Engineer: The target is the stage 0 sporulation protein A homolog from Proteiniborus: MNPRVLCVDDQYGIRVLLKEILKSDYEVMTVETGEEAIENVWKFAPHVVILDMKLSKMKGTDVLKSIKEINCSIGTIILTGYQDSDLINEIKKSNPEKIIFKPFDIEQIKNSVKELVENSIENTQVS

The starting nanobody, numbered sequentially along its chain, is: QVQLQESGGGLVQAGGSLRLSCAASGNLSGLNKMGWYRQAPGKERELVAGIATSGYTYYADSVKGRFTISRDNAKNTVYLQMNSLKPEDTAVYYCAVTIYERGRVLQIYTYWGQGTQVTVSS

The predicted pose of the binder on its target:
């Protein structure tokens, strides 16, 4: 069974690109809204979520927070622009595993997904 | 292995209420999410409501305000309180649980109940 990757981006070209570069090694789903992303964290049960911060209806940071509240073992890769330090600080509060700045390198994406899948040994918080 | 025991389905008139229960047993190490799906004849299975071990809840738009999901952590049991039922809610309702299992790569398993019929007459 291939690991599952959920890609969340409201730009069609990015969704197509991410699917094309990842589909040979992973089961890939792409969605364009934060609401669809949260629904598919349940239905698709991804190992890794690639999440664009710039979404039309929900703040990307609220989506990230929800994903972590649902399951903190889901690997999260954040896509964002470089130019907002307040956004970066807010993102870091939810402890994403990777932050990738746009424009991004295809190999950077592939390597980050591989790393998170291979390092997705149980992220248990002993309570 | 995980075993799921569903109960609470049946026939009810429109406007009525039903409460579904699903008790999970077996090796629940790594249990993350419990929830309810439904499938009407000729339609794809859809997620109705879910509850994560953190307490986070999800509801499909079609059931918001009418259905409430809850969990008894001591009994590993999830409940779906269904109020103001409509003929459109008629479906087989399935309990599902998701287990995250440790290994070299994290394995994610979903276990399904046998389903319970809910029929809402007009």
């Amino acid at each position: 069974m291939n690991p599952r990757v959920l890609c969340v981006d409201d730009q069609y070209g990015i969704r197509v690109l991410l699917k094309e570069i990842l589909k040979s090694d992973y089961e890939v789903m792409t969605v364009e809204t934060g609401e669809e992303a949260i629904e598919n964290v349940w239905k698709f049960a991804p190992h890794v979520v690639i999440l664009d911060m710039k979404l039309s209806k929900m703040k990307g940071t609220d989506v990230l927070k929800s994903i972590k509240e649902i399951n903190c073992s889901i690997g999260t890769i954040i896509l964002t622009g470089y130019q907002d330090s307040d956004l970066i600080n807010e993102i870091k509060k939810s402890n994403p595993e990777k932050i990738i700045f746009k424009p991004f390198d295809i190999e950077q994406i592939k390597n980050s997904v591989k790393e998170l899948v291979e390092n997705s040994i149980e992220n248990t918080q002993v309570s | 292995q995980v075993q799921l025991q569903e109960s609470g389905g049946g026939l009810v008139q429109a406007g009525g209420s039903l409460r579904l229960s699903c008790a999970a047993s077996g090796n629940l190490s790594g249990l993350n999410k419990m929830g309810w799906y439904r499938q009407a004849p000729g339609k794809e299975r859809e997620l109705v409501a879910g509850i994560a071990t953190s307490g986070y809840t999800y509801y499909a738009d079609s059931v918001k305000g009418r259905f409430t999901i809850s969990r008894d952590n001591a009994k590993n049991t999830v409940y779906l309180q269904m109020n103001s039922l409509k003929p459109e809610d008629t479906a087989v309702y399935y309990c599902a649980v998701t287990i995250y299992e440790r290994g070299r790569v994290l394995q994610i398993y979903t276990y399904w109940g046998q389903g319970t019929q809910v029929t809402v007459s007009s």

All structures and binding effects discussed here are computed, not measured.

Consider leucine in place of the binder's Ile108. Does it raise, lower or preserve binding?

Analyst: It lowers predicted binding sharply. Ile108, in CDR3, rests against the target's loop residues Ala45 and His47, whereas the leucine variant has no reliable placement on the target. The two side chains are equally large and both nonpolar, so the position of the branch probably matters. The starting design remains our reference, the best design so far.

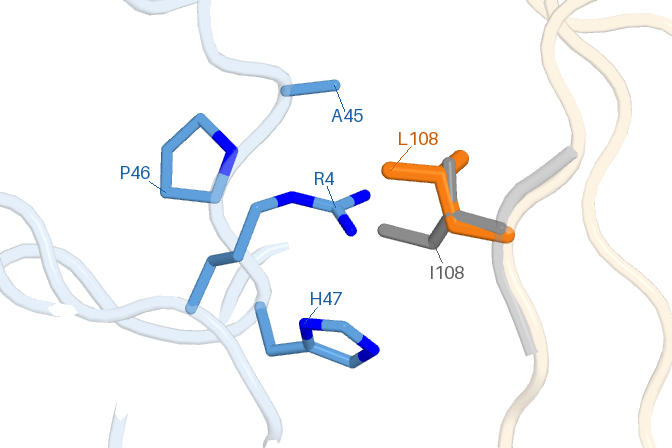
Leucine (orange) in place of Ile108 (gray), overlaid on the earlier pose, with target residues Ala45, Pro46 and His47 in blue. Each close-up shows one of several predicted models, with close polar atoms joined by dashes; a bond that most other predictions lack is treated as absent in the text.

Engineer: Is binding worse or better with tryptophan in place of Ile108?

Analyst: Neither; it is predicted to be about the same. The binder shifts, and tryptophan meets the target's His47, Ser73 and Glu122, with a backbone hydrogen bond to Asn123. Elsewhere, binder Tyr56 gains a hydrogen bond to target Ser66, while binder Asn32 loses target Asn71. Gains and losses may cancel, and isoleucine stays.

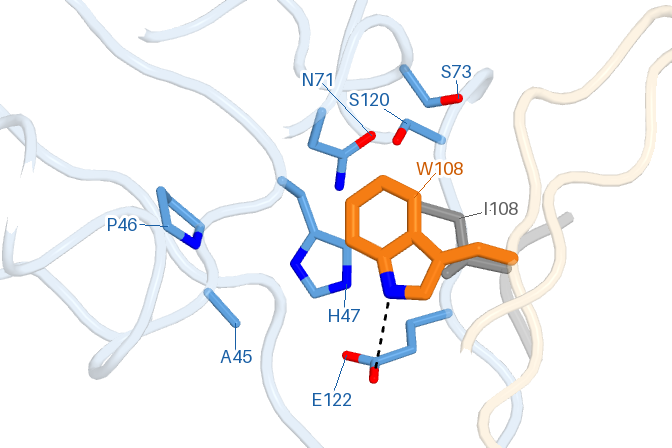
Tryptophan in place of Ile108, with the old binder overlaid on the new pose, near target His47, Ser73 and Glu122.

Engineer: Does the variant with phenylalanine in place of Tyr100 bind more tightly than the reference?

Analyst: No, far less tightly in the prediction. This CDR3 tyrosine lies against target Asn71 and hydrogen-bonds to it. Phenylalanine keeps the ring, yet no dependable complex emerges. Only the hydroxyl is missing, which suggests that its hydrogen bonding helps seat the loop.

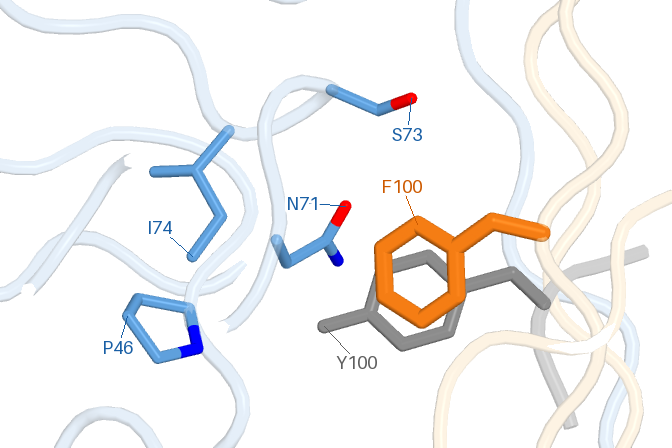
Phenylalanine in place of Tyr100, with target Pro46, Asn71, Ser73 and Ile74.

Engineer: Relative to the reference, would aspartate in place of Gly50 be expected to raise or lower binding?

Analyst: Lower it, most likely, and by a lot. Gly50, in CDR2, only grazes Trp42 on a target helix, and with aspartate the modelled binding arrangement becomes uncertain. A carboxylate may be both cramped and poorly hydrated beside that large ring.

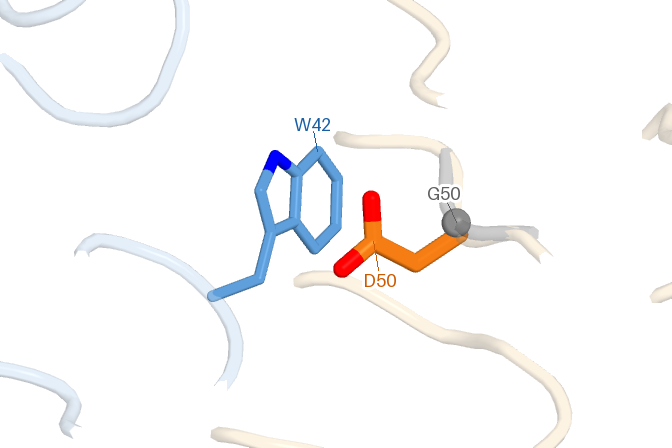
Aspartate in place of Gly50, overlaid on the earlier pose, beside target Trp42.

Engineer: Does histidine in place of Asn32 do anything to binding at all?

Analyst: Yes, it greatly weakens predicted binding. Asn32, in CDR1, hydrogen-bonds to the target's Asn71 and to the backbone of Ile70, where a helix ends. The histidine variant cannot be placed with confidence. Histidine can form hydrogen bonds too, but its bulkier ring may not fit where the small amide does.

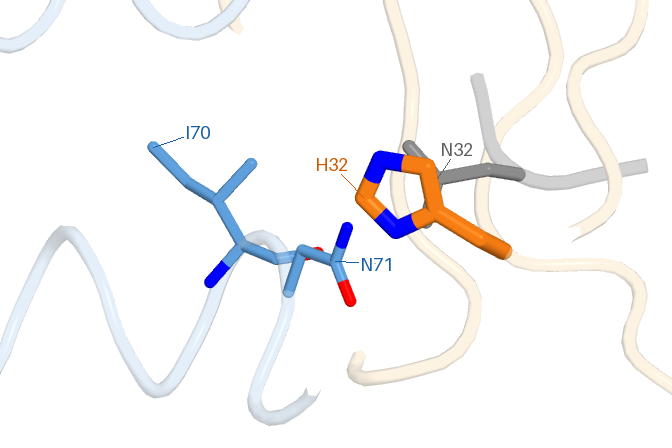
Histidine in place of Asn32, with target Ile70 and Asn71.

Engineer: Consider arginine in place of Gly50. Does it raise, lower or preserve binding?

Analyst: It lowers computed binding severely. Glycine's light touch on target Trp42 again gives way to an uncertain complex. Since both charges fail here, the likely trouble is a lack of room, or the cost of burying any charge beside the tryptophan.

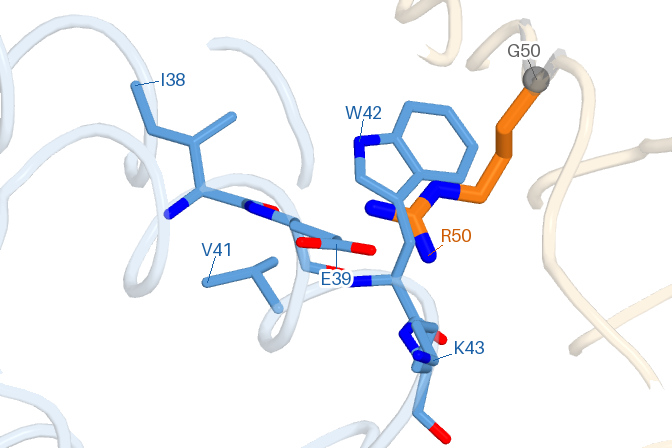
Arginine in place of Gly50, overlaid on the earlier pose, with target Glu39, Trp42 and Lys43.

Engineer: Is binding worse or better with phenylalanine in place of Arg104?

Analyst: Worse, according to the prediction. Arg104, in CDR3, just brushes target Glu118, while phenylalanine settles against target Ile121. That new nonpolar contact may not repay the loss of a loose attraction between opposite charges.

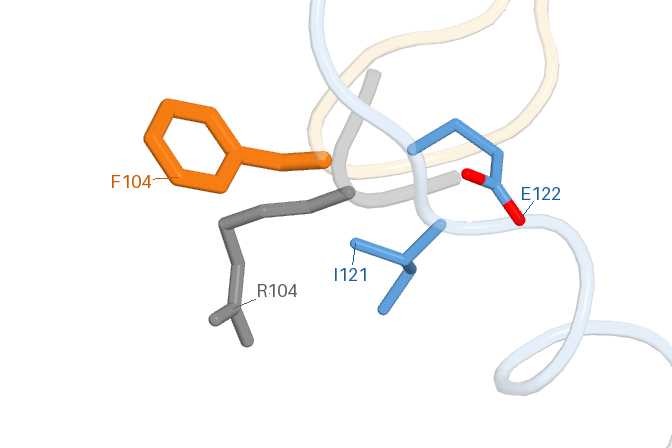
Phenylalanine in place of Arg104, with target Ile121 and Glu122.

Engineer: Does the variant with lysine in place of Ala52 bind more tightly than the reference?

Analyst: No, it is predicted to bind much less tightly. The methyl group of Ala52, in CDR2, sits against target Ile70, and lysine leaves no trustworthy bound arrangement. A long, charged side chain probably suits this close nonpolar contact poorly.

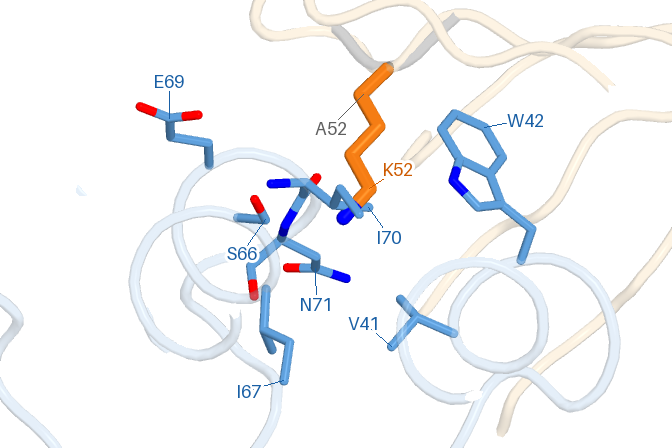
Lysine in place of Ala52, overlaid on the earlier pose, with target Trp42, Glu69 and Ile70.

Engineer: Relative to the reference, would phenylalanine in place of Ser29 be expected to raise or lower binding?

Analyst: Raise it, and the predicted gain is large. Neither residue at this CDR1 position makes lasting contact with the target. Elsewhere, binder Tyr56 gains a hydrogen bond to target Ser66, binder Leu106 meets target Ser73, and binder Asn32 lets go of target Asn71. Phenylalanine might reshape its loop, but the contacts do not really explain the gain. This variant becomes the reference.

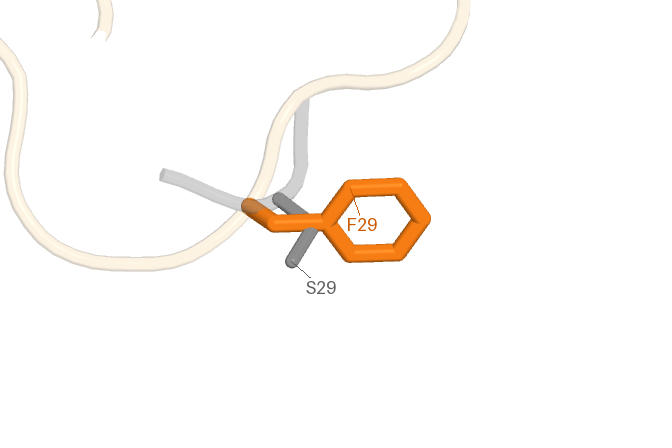
Phenylalanine in place of Ser29, with no target residue near enough to draw.

Engineer: With Phe29 carried forward, does glutamine in place of Ile108 do anything to binding?

Analyst: Yes, it weakens modelled binding greatly. The binder moves, trading isoleucine's contacts with target Ala45 and His47 for hydrogen bonds to target Asn71 and Glu122, plus backbone bonds with Ile121 and Asn123. Meanwhile, binder Tyr56 comes off target Trp42, and binder Leu47 off target Lys43. Hydrogen bonds must compete with water, so they may be poor compensation for the lost packing.

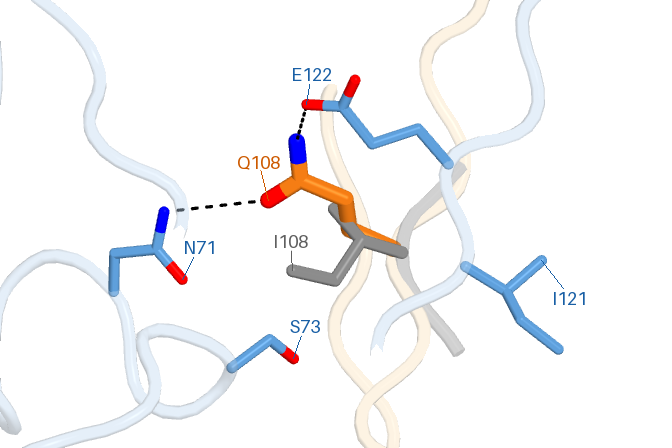
Glutamine in place of Ile108, with the old binder overlaid on the new pose, near target Asn71, Ile121 and Glu122.

Engineer: Consider valine in place of Arg102. Does it raise, lower or preserve binding?

Analyst: It lowers predicted binding steeply. In the reference, this CDR3 arginine lies along target Ile121, but valine finds no consistent partner. The binder shifts, bringing its Asp61 close to the target's Glu39, another negative charge. Valine seems too short to keep the contact, and the repulsion may add to the cost.

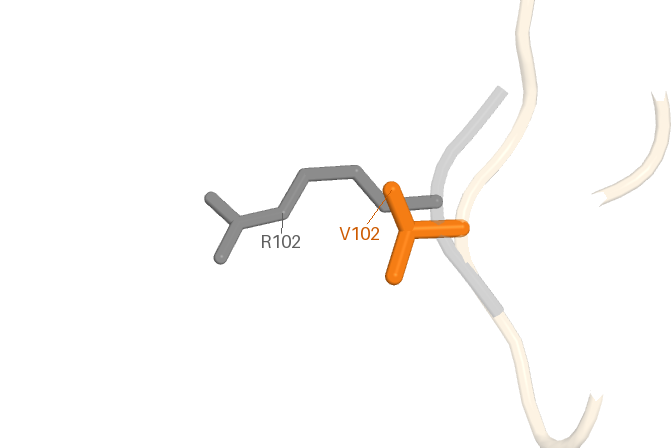
Valine in place of Arg102, with the old binder overlaid on the new pose and no target residue near enough to draw.

Engineer: Is binding worse or better with tyrosine in place of Arg102?

Analyst: Far worse, as computed. Where arginine reaches target Ile121, tyrosine yields no convincing complex. Taken with the valine round, this suggests that bulk is not enough, and that arginine's flexible reach or its charge matters.

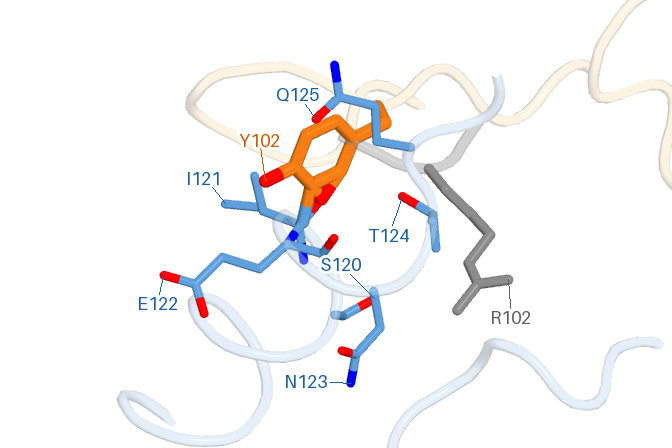
Tyrosine in place of Arg102, with target Ser120 through Gln125.

Engineer: Does the variant with leucine in place of Tyr100 bind more tightly than the reference?

Analyst: No, less tightly by prediction. In this reference, tyrosine spans the target's Asn71, Ser73 and Ile74, of which leucine keeps only Ser73. The binder also repositions, and its Lys33 loses a hydrogen bond to target Val41 and its packing against Trp42. Like phenylalanine, leucine lacks the hydroxyl, and it probably covers less of this loop as well.

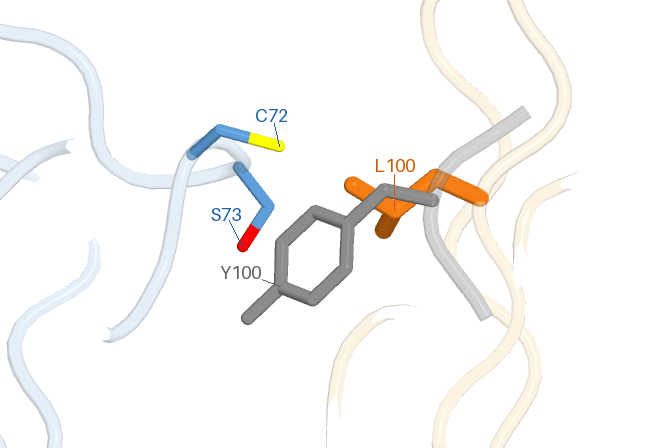
Leucine in place of Tyr100, with the old binder overlaid on the new pose, near target Cys72 and Ser73.

Engineer: Relative to the reference, would methionine in place of Lys33 be expected to raise or lower binding?

Analyst: It is expected to raise it. Lys33, in CDR1, leans on target Trp42 and hydrogen-bonds to the backbone of Val41 and Trp42. Methionine gives up those bonds and nestles among the target's Val41, Trp42, Ile70 and Asn71. A flexible, uncharged chain plausibly suits this largely nonpolar hollow better.

The backbone of binder Met34 also gains a hydrogen bond to target Trp42, and binder Tyr100 gains one to the backbone of target Pro46, although binder Tyr58 and Leu106 each lose a contact. This design becomes the reference.

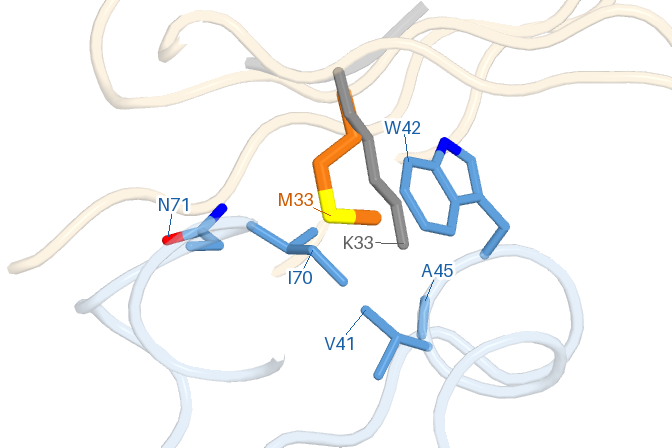
Methionine in place of Lys33, with target Val41, Trp42, Ile70 and Asn71.

Engineer: With Phe29 and Met33 kept, does isoleucine in place of Leu106 do anything to binding at all?

Analyst: Not really; it is predicted to be about neutral. Both residues at this CDR3 position rest against target His47. The backbone hydrogen bond switches from target Val117 to His47, and binder Gly103 loses its bond to target Asn119. Either branched shape appears adequate here, and leucine stays.

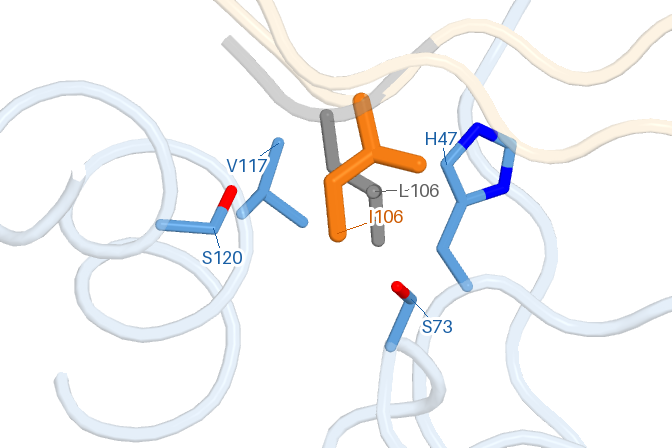
Isoleucine in place of Leu106, with target His47, Ser73, Val117 and Ser120.

Engineer: Consider glutamate in place of Leu31. Does it raise, lower or preserve binding?

Analyst: It roughly preserves predicted binding. Leu31, in CDR1, touches target Asn71, whereas glutamate hydrogen-bonds to the backbone of target Cys72. One modest interaction seems to replace another, so the reference stands.

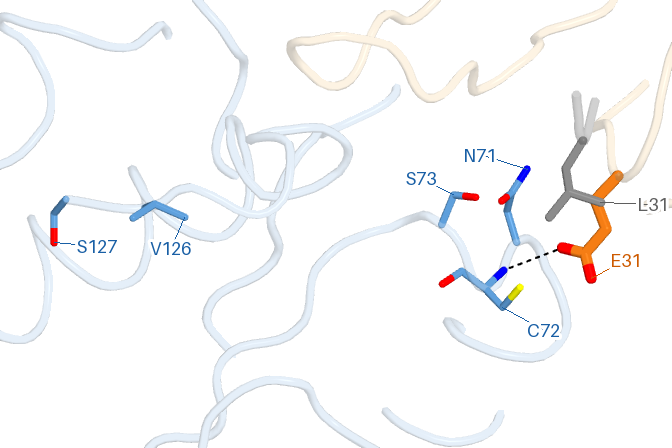
Glutamate in place of Leu31, with target Asn71, Cys72 and Ser73.

Engineer: Is binding worse or better with tryptophan in place of Gly103?

Analyst: Neither; modelled binding is essentially unchanged. The backbone of this CDR3 glycine hydrogen-bonds to target Asn119, while tryptophan only skims target Ile121. Binder Leu106 also loses its backbone bond to target Val117. The ring probably stays mostly in solvent, and those bonds appear dispensable. Glycine is kept.

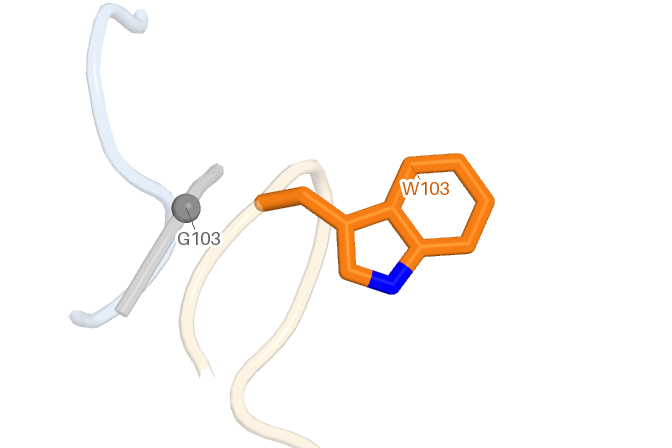
Tryptophan in place of Gly103, with no target residue near enough to draw.

Engineer: Which design is best overall?

Analyst: The one with phenylalanine in place of Ser29 and methionine in place of Lys33. Its interface is modelled with confidence, and it is predicted to bind far better than the starting design: QVQLQESGGGLVQAGGSLRLSCAASGNLFGLNMMGWYRQAPGKERELVAGIATSGYTYYADSVKGRFTISRDNAKNTVYLQMNSLKPEDTAVYYCAVTIYERGRVLQIYTYWGQGTQVTVSS

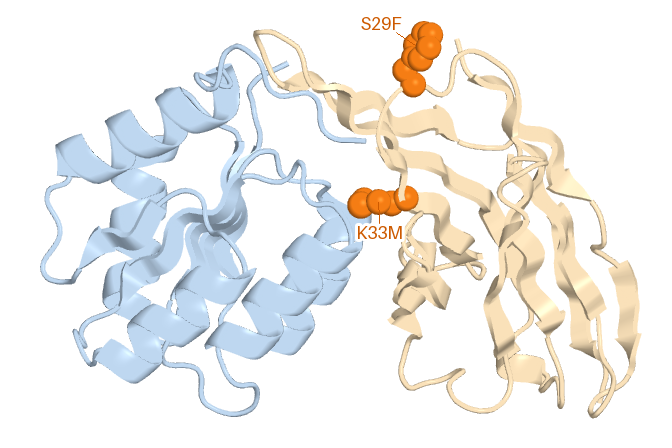
The whole final complex, with the target pale blue, the binder pale orange, and the side chains of binder Phe29 and Met33 as orange spheres.

Engineer: What does this target want from a binder?

Analyst: The predictions favor nonpolar and aromatic cover for the target's helical residues Trp42 and Ile70. The binder's Met33 and Tyr56 touch both, Leu47 and Tyr58 add to the packing on Trp42, and Ala52 fits against Ile70. Along the target's loops, they favor a binder with a compact amide at 32, tyrosine with its hydroxyl at 100, arginine at 102 and a branched nonpolar residue at 106. Isoleucine suits 108, though tryptophan does about as well in a shifted pose. Binder Phe29 and Arg104 are also favored, despite little or no direct contact.

They argue against charged, larger residues at binder positions 50 and 52, and against assuming that a near match, such as leucine at 108 or phenylalanine at 100, is safe. Binder positions 31, 103 and 106 tolerate the changes tried. Above all, they favor keeping the packing around target Trp42 and Ile70 over trading it for extra hydrogen bonds.